How does a small antibody domain grip a surface that mixes exposed hydrophobic side chains with charges of both signs? That is the problem posed by this site on a DUF4878 domain-containing protein from a Gammaproteobacteria bacterium, where helices lie beside a polar C-terminal loop. The binder is a nanobody. All structures and binding effects here come from computational prediction, not laboratory tests.

Target sequence: MKKTITLLMILVVSGLAYASNNPSDIIFNYYDALNIGDYKKAYSYLSQERKSVIKENEYVSFHEKAPYKEVYDQFIKYELIKEAILEDTAILELKTKIPAQSIILPIFYSASYMETDTPAGKEELSKFVKKRLKEIGKDVPILYVYGDIVVNMVKENGEWKLAKNKDPQ

Starting nanobody: QVQLVESGGGLVQAGGSLRLSCAASGITLSSFANAWYRQDPGKQRALVARIIGENIKFYDDSVKGRFTISRDNAKNTVHLQMNSLKPEDTAVYYCNALYIMTGDEYWGQGTQVTVSS

Co-folded model of the target and the binder:
Amino acid sequence: MKKTITLLMILVVSGLAYASNNPSDIIFNYYDALNIGDYKKAYSYLSQERKSVIKENEYVSFHEKAPYKEVYDQFIKYELIKEAILEDTAILELKTKIPAQSIILPIFYSASYMETDTPAGKEELSKFVKKRLKEIGKDVPILYVYGDIVVNMVKENGEWKLAKNKDPQ
Amino acid sequence: QVQLVESGGGLVQAGGSLRLSCAASGITLSSFANAWYRQDPGKQRALVARIIGENIKFYDDSVKGRFTISRDNAKNTVHLQMNSLKPEDTAVYYCNALYIMTGDEYWGQGTQVTVSS
């Protein structure tokens, strides 16, 4: 007996901008920037502390050279579970949802012939994977895997930014 | 317990070469961006070189063509080959590991490089 997977609330950002005063609005804008391959915009959401340790061109190169993972990560859905704000700091707890690897990875392997080192190639791969998931879903239920992530945020000059996670020293 | 340990520093004459090594324990270096920083007396640490993944390498302009960063995944070490050394290269050199997705960093204790004229 499979555990029934409750549909999590998934915030989908359209072409309309949110009025962005909350940490949660910024984190979803950040994920949306990653999903469309706008890595310069994604970088702009990082705190000054994070920017001090990696330059924009390094950050962009990291994402561009991992095209398979970047398309795969677009299939992660995020749901805000908790938002705890204390003055200029915040901690967000999010639940993640992605199709089980037994379903999604074979689709990616069947597309290994596709060019993915450009934004256009990533978009084509993303469309291919979406189409294949829809086709498979007609015959079998799509199983999902759930996870949890924690995001630390800081307010800088009136804007919420993604901070470093607290690291062990 | 994460630990980064540098070695290979020392005294060398201008025009000479040194190879710095950084051995990591408690993390797998290939999951991180790996870097060498330097610190001149009274100054902040400055990036010298960074390697991301297998082939993405960045260098400070002052060391391009002279220094080479590399990683040995089997030994879990990162290296800095320093050729054509100049007195201006004299500094404490630090190994750094950065997890790009979170911004978290680990640092070594540093190794002194001294280049005499």
């Amino acid at each position: 007996m499979k555990k029934t997977i409750t549909l999590l609330m998934i915030l989908v950002v359209s072409g309309l901008a949110y009025a962005s005063n909350n940490p949660s609005d910024i984190i979803f804008n950040y994920y949306d920037a990653l999903n469309i391959g706008d890595y310069k915009k994604a970088y702009s959401y990082l705190s000054q502390e994070r920017k001090s340790v990696i330059k924009e061109n390094e950050y962009v190169s990291f994402h561009e050279k991992a095209p398979y993972k970047e398309v795969y990560d677009q299939f992660i859905k995020y749901e805000l579970i908790k938002e705890a704000i204390l003055e200029d700091t915040a901690i967000l707890e999010l639940k993640t949802k992605i199709p089980a690897q037994s379903i999604i990875l074979p689709i990616f392997y069947s597309a290994s012939y596709m060019e993915t080192d450009t934004p256009a190639g990533k978009e084509e791969l993303s469309k291919f994977v979406k189409k294949r998931l829809k086709e498979i879903g007609k015959d079998v239920p799509i199983l999902y895997v759930y996870g949890d992530i924690v995001v630390n945020m800081v307010k800088e000059n009136g804007e919420w930014k993604l901070a470093k996670n607290k690291d062990p020293q | 317990q994460v630990q980064l340990v540098e070695s290979g520093g020392g005294l060398v004459q201008a025009g000479g070469s040194l190879r710095l090594s950084c051995a990591a324990s408690g993390i797998t270096l290939s999951s991180f961006a790996n870097a060498w920083y330097r610190q001149d007396p009274g100054k902040q640490r400055a990036l010298v070189a960074r390697i991301i993944g297998e082939n993405i390498k960045f260098y400070d302009d002052s060391v391009k063509g002279r220094f080479t960063i590399s990683r040995d995944n089997a030994k879990n070490t990162v290296h800095l080959q320093m050729n054509s050394l100049k007195p201006e290269d004299t500094a404490v050199y630090y190994c750094n590991a950065l997890y790009i997705m979170t911004g978290d960093e680990y640092w070594g204790q540093g190794t002194q490089v001294t280049v005499s004229s």

Numbering is sequential along each chain rather than by an antibody scheme. Target residues are labelled as such, and all others belong to the binder. Each round modifies the best design so far, called the parent sequence.

Q: Can p.Asp104Ala be regarded as beneficial for engaging the target?

A: Yes, it is predicted to be beneficial. Asp104, in CDR3, hydrogen-bonds to the backbone of target Asn165. Alanine gives up that bond but packs against target Asn165, Asp167 and Pro168, while Phe32 and Tyr99 also reach the proline. Removing an acid near target Asp167 plausibly lets the loop settle closer. Ala104 joins the parent sequence.

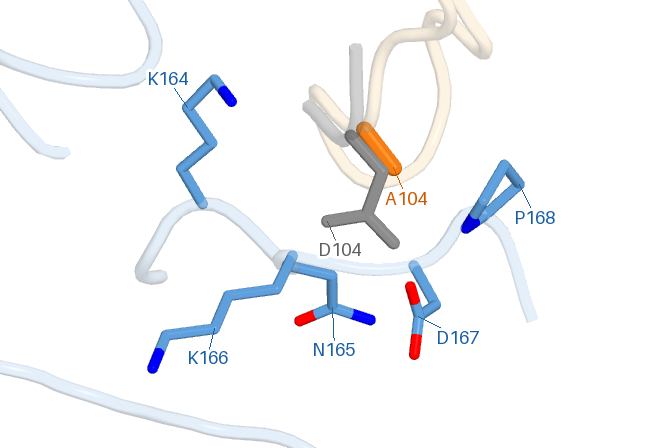
p.Asp104Ala beside target Lys164 to Pro168, with the old side chain gray, the new one orange and target residues blue. Dashes in these pictures mark polar contacts in a single prediction; the text counts only contacts that most of the models share.

Q: Does p.Phe32Tyr improve, impair or maintain binding?

A: It likely maintains predicted binding. Either ring at this CDR1 position rests on target Pro168, and the added hydroxyl finds no partner in the target. The parent sequence is unchanged.

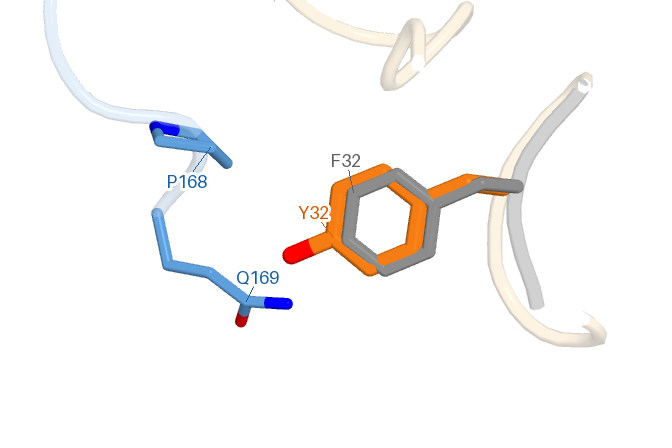
p.Phe32Tyr with target Pro168 and Gln169.

Q: What happens to binding when the binder carries p.Glu105Phe?

A: Modelled binding deteriorates, so Glu105 stays. This CDR3 glutamate forms a salt bridge with target Lys164. Phenylalanine keeps the packing on target Val53 and Lys164 and adds target Glu49, but cannot pair charges, and Ile52 and Ile56 in CDR2 lose some contacts. In this background, the losses seem to outweigh the gains.

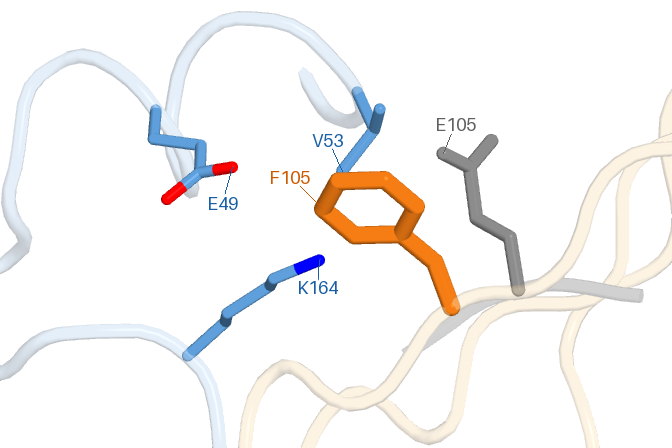
p.Glu105Phe among target Glu49, Val53 and Lys164.

Q: Do p.Ser31Thr and p.Met101Glu together affect binding?

A: They don't appear to in the prediction, and neither is kept. Position 31, in CDR1, has no lasting target contact either way. In CDR3, Glu101 preserves methionine's main-chain hydrogen bond to target Arg50 and its packing on target Phe62, though it no longer reaches target His63.

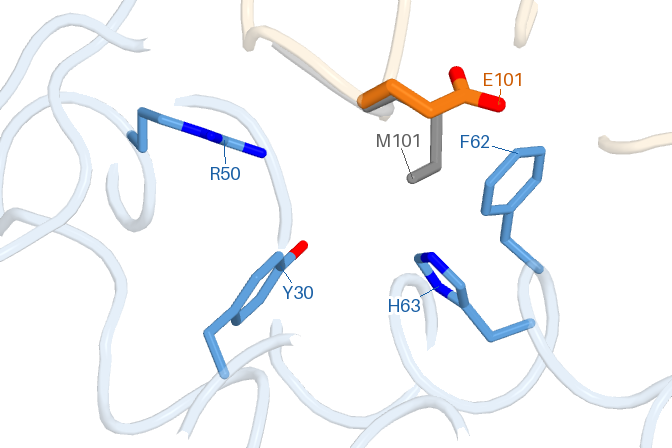
p.Met101Glu near target Arg50, Phe62 and His63.

Q: Can p.Phe32Tyr with p.Met101Glu be regarded as beneficial?

A: Yes, the pair is predicted to help, and both enter the parent sequence. Tyr32 leaves target Pro168, and Glu101 again keeps target Arg50 and Phe62 while losing target His63. The main chain of Glu105 gains a hydrogen bond to target Asp167, although the two acids now lie close. Neither substitution helped in its earlier round, and the contacts do not clearly explain their joint effect.

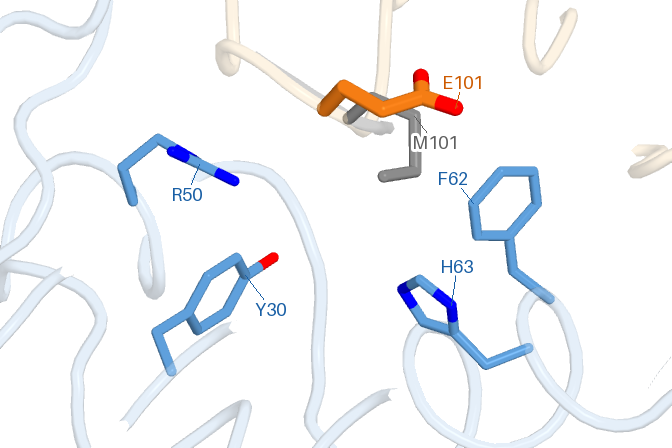
p.Met101Glu with target Tyr30, Arg50, Phe62 and His63.

Q: Does combining p.Glu54Arg and p.Glu105Phe improve, impair or maintain binding?

A: It likely improves predicted binding, and both are carried forward. Position 54, in CDR2, makes no consistent contact before or after. Phe105 again trades the salt bridge for packing on target Glu49, Val53 and Lys164, but now it also removes a charge crowding target Asp167. Tyr32 hydrogen-bonds to that aspartate, and framework Tyr37 to the backbone of target Val53. Relieved repulsion could explain the contrast with the earlier p.Glu105Phe, but Arg54 may contribute too.

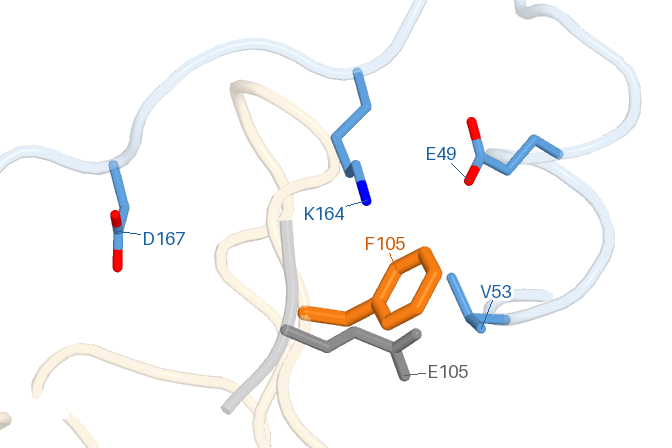
p.Glu105Phe with target Glu49, Val53, Lys164 and Asp167.

Q: What happens to binding with p.Thr102Ser?

A: Modelled binding stays about level, and Thr102 is retained. Serine preserves this CDR3 residue's hydrogen bonds to the backbone of target Asn165 and Lys166, losing only the packing on the lysine. The methyl group therefore seems dispensable.

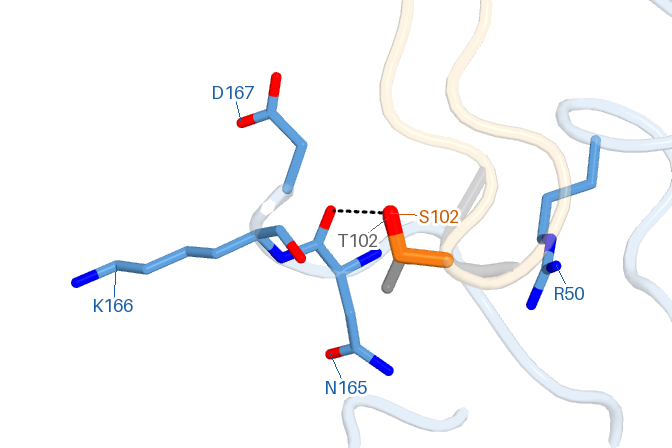
p.Thr102Ser beside target Asn165, Lys166 and Asp167.

Q: Does p.Tyr99Leu affect how the binder holds the target?

A: It seems to: predicted binding weakens sharply, and Tyr99 stays. Its CDR3 ring lies against target Asp167 and Pro168, whereas leucine makes no stable contact. Thr102 also loses part of its hydrogen bonding. Aromatic rings pack well against proline, and this one may steady the target loop for its neighbours.

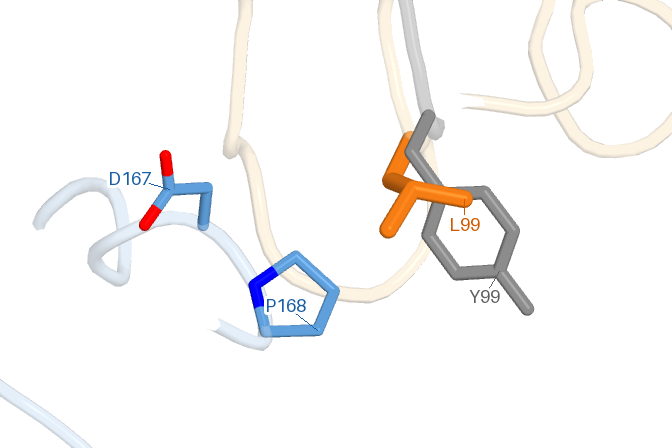
p.Tyr99Leu with target Asp167 and Pro168.

Q: Can p.Gly103Glu with p.Ala104Arg be regarded as beneficial?

A: No, the pair is predicted to be severely detrimental and is dropped. Gly103 only grazes target Arg50 and Lys164, and Ala104 packs on target Asp167. The variant has no reliable placement, so new contacts cannot be read. Long, charged side chains may not fit this stretch of CDR3, though neither can be blamed alone.

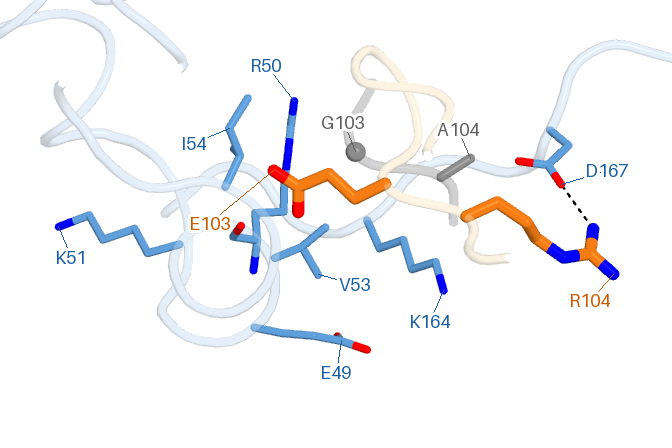
p.Gly103Glu and p.Ala104Arg near target Arg50, Lys164 and Asp167.

Q: Do p.Thr102Glu and p.Phe105Pro improve, impair or maintain binding?

A: They likely impair it greatly, as the prediction yields no trustworthy complex. Glutamate might disrupt threonine's bonds to the backbone of target Asn165 and Lys166, and proline might distort CDR3 beside target Val53. Their effects cannot be separated, and both are discarded.

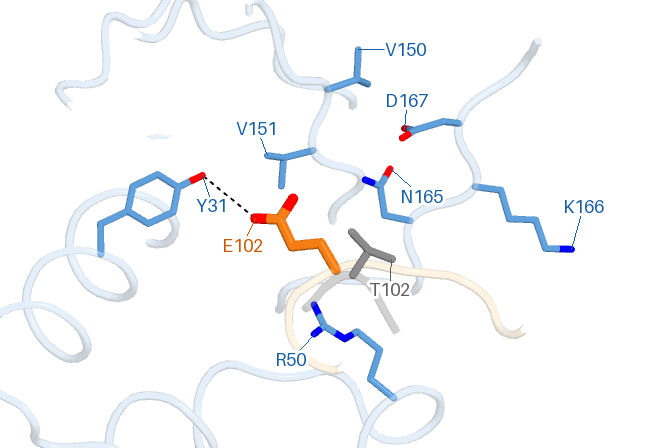
p.Thr102Glu near target Arg50, Asn165, Lys166 and Asp167.

Q: What happens to binding with p.Phe58His and p.Glu101Val?

A: Modelled binding deteriorates, and neither is kept. In CDR2, His58 hydrogen-bonds to target Glu58 but loses phenylalanine's packing on target Ser61. Val101 keeps the contacts with target Arg50 and Phe62 but forfeits the salt bridge that Glu101 makes with target Lys69 in the current parent sequence. Either loss could matter.

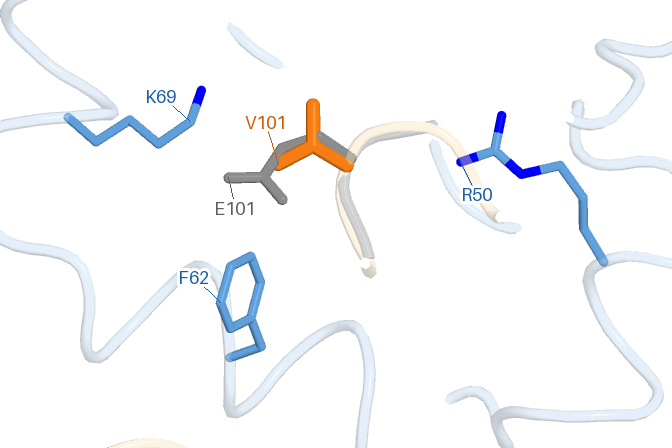
p.Glu101Val with target Arg50, Phe62 and Lys69.

Q: Does p.Thr102Leu affect binding?

A: It seems to: predicted binding weakens, so Thr102 remains. Leucine keeps the main-chain bond to target Asn165 and touches target Pro168, but loses the other hydrogen bonds to the backbone of target Asn165 and Lys166. Since serine is tolerated, a small side chain with a hydroxyl appears to suit this spot.

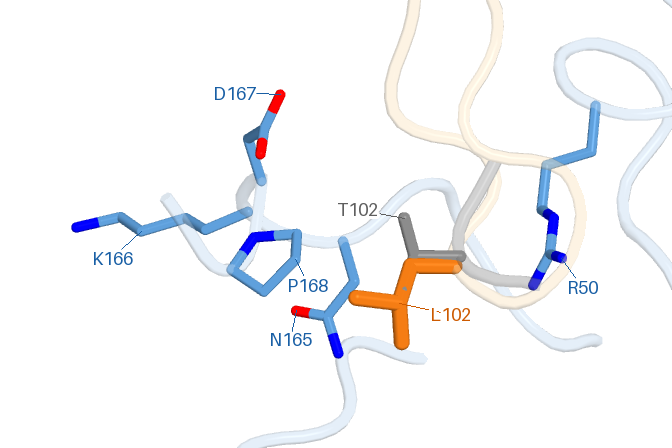
p.Thr102Leu beside target Asn165 to Pro168.

Q: Can p.Phe58His alone be regarded as beneficial?

A: No, it is predicted to be detrimental and is rejected. Phenylalanine covers target Glu58 and Ser61, while histidine merely brushes the glutamate. The larger, less polar ring probably fits this helix face better, which could also account for the decline seen alongside p.Glu101Val.

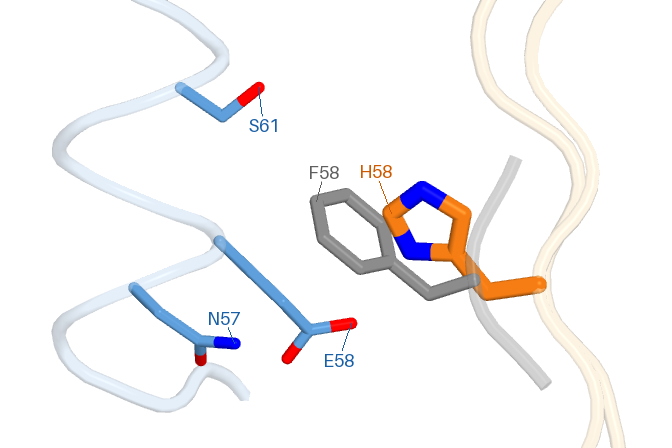
p.Phe58His with target Asn57, Glu58 and Ser61.

Q: Does p.Ile100Met improve, impair or maintain binding?

A: It likely impairs predicted binding, and Ile100 stays. This CDR3 residue nestles among target Ile54, Tyr59 and Phe62. Methionine keeps the main-chain bond to target Arg50 but loses target Tyr59, and Glu101 slips off target Phe62. A branched side chain seems to fill this hydrophobic patch better than a flexible one.

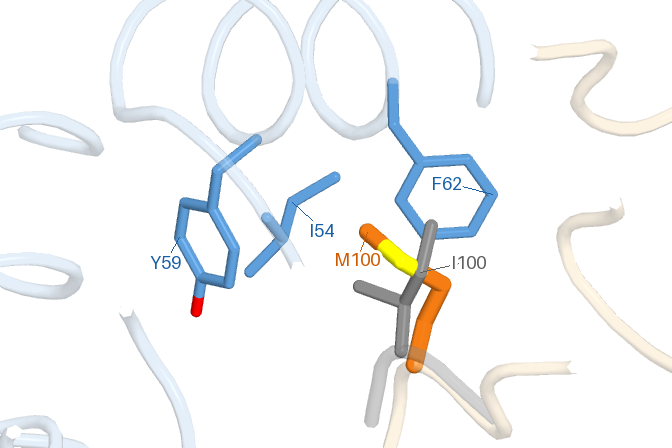
p.Ile100Met among target Ile54, Tyr59 and Phe62.

Q: What happens to binding with p.Phe105Lys?

A: Modelled binding deteriorates badly, leaving no dependable binding arrangement, and lysine is rejected. A positive charge where the ring meets target Val53 and Lys164 may be repelled by that lysine, despite nearby target Glu49.

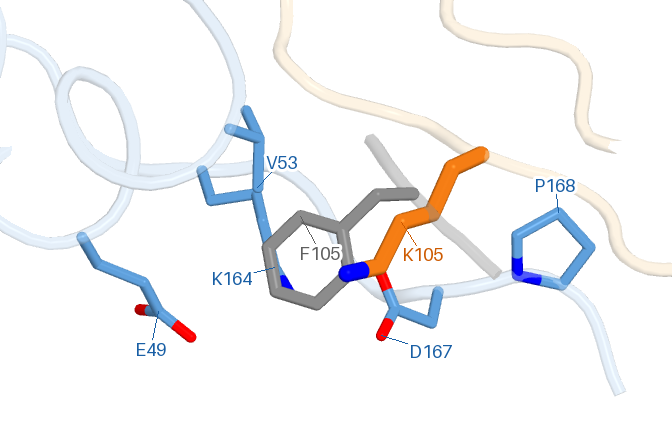
p.Phe105Lys near target Glu49, Val53 and Lys164.

Q: Does p.Phe105Val affect binding?

A: It doesn't appear to in the prediction, and the parent sequence keeps Phe105. Valine loses the packing on target Glu49 and Val53 and hardly reaches target Lys164. The ring's contacts thus look expendable, and lacking a charge may matter more here than size.

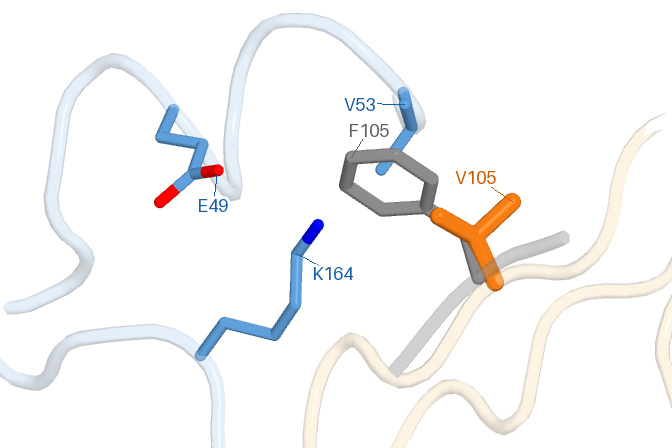
p.Phe105Val with target Glu49, Val53 and Lys164.

Q: Can p.Tyr32His with p.Glu101Lys be regarded as beneficial?

A: No, the pair is predicted to be highly detrimental and is discarded. The binder docks differently: His32 leaves target Asp167 and only skims target Tyr109, while Lys101 finds no steady partner. Reversing the charge opposite target Lys69 is a plausible cause, but histidine may share responsibility.

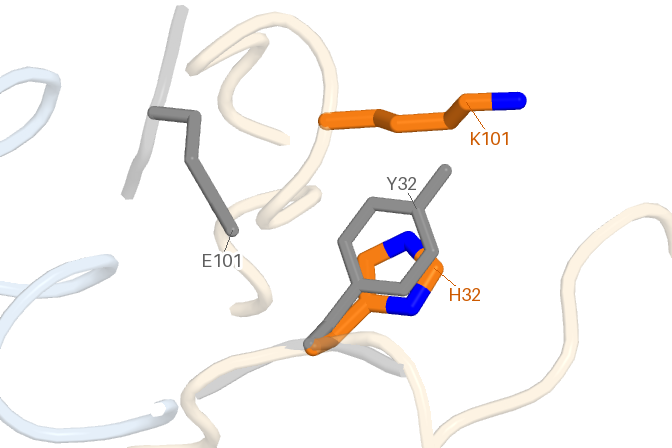
p.Glu101Lys and p.Tyr32His, with the parent binder superimposed and no target residues drawn.

Q: Do p.Tyr99Asp and p.Glu101Ile improve, impair or maintain binding?

A: They likely impair it severely, with no credible complex predicted, and neither is kept. Aspartate replaces the ring on target Pro168 with an acid near target Asp167, and isoleucine cannot form a salt bridge with target Lys69. The result fits the earlier cost of losing Tyr99, without isolating it.

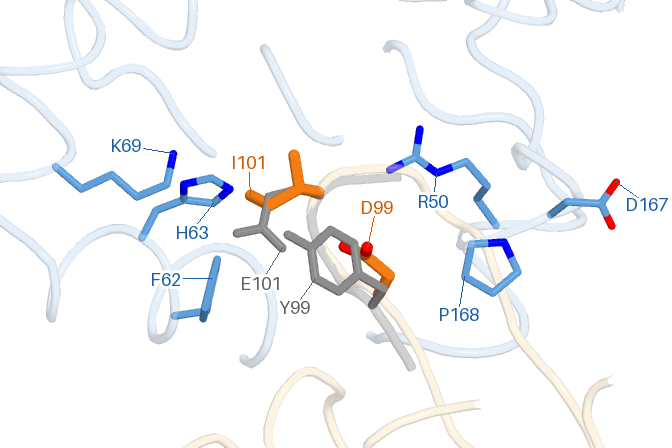
p.Glu101Ile and p.Tyr99Asp near target Phe62, Lys69, Asp167 and Pro168.

The best design carries p.Phe32Tyr, p.Glu54Arg, p.Met101Glu, p.Ala104 in place of aspartate, and p.Glu105Phe. It is predicted to bind far better than the starting nanobody, with a confidently modelled interface.

Final sequence: QVQLVESGGGLVQAGGSLRLSCAASGITLSSYANAWYRQDPGKQRALVARIIGRNIKFYDDSVKGRFTISRDNAKNTVHLQMNSLKPEDTAVYYCNALYIETGAFYWGQGTQVTVSS

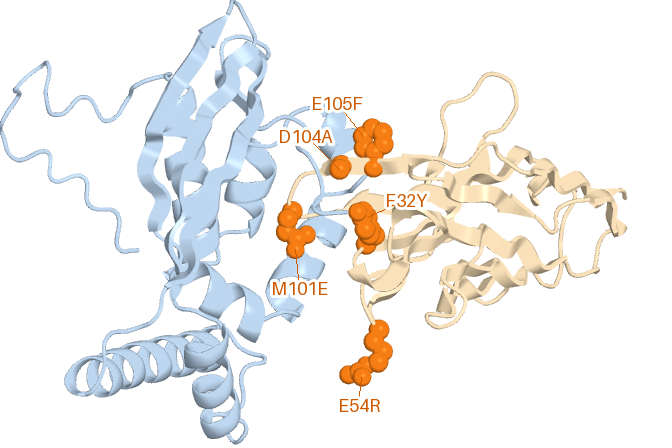
The final complex, with the target pale blue, the binder pale orange and side chains that differ from the start as orange spheres.

What does this target want from a binder? On its helices, the predictions favor branched, hydrophobic Ile100 against target Ile54, Tyr59 and Phe62, and Phe58 over target Glu58 and Ser61. Leu98 packing and the salt bridge from binder Arg50 to target Glu58 support this face, though neither is varied. Along the target's C-terminal loop, the predictions favor aromatic Tyr99, threonine or serine at 102, and small, neutral Ala104. Position 105 accepts phenylalanine or valine in the final background. Glu101 pairs with target Lys69 and Tyr32 with target Asp167, but their benefit, like any from Arg54, appears only in combinations.

The predictions argue against removing the ring at 99, histidine at 58, methionine at 100, leucine at 102 and lysine at 105. Less specifically, they warn against long, charged side chains at 102 to 104, proline at 105 and a positive charge at 101.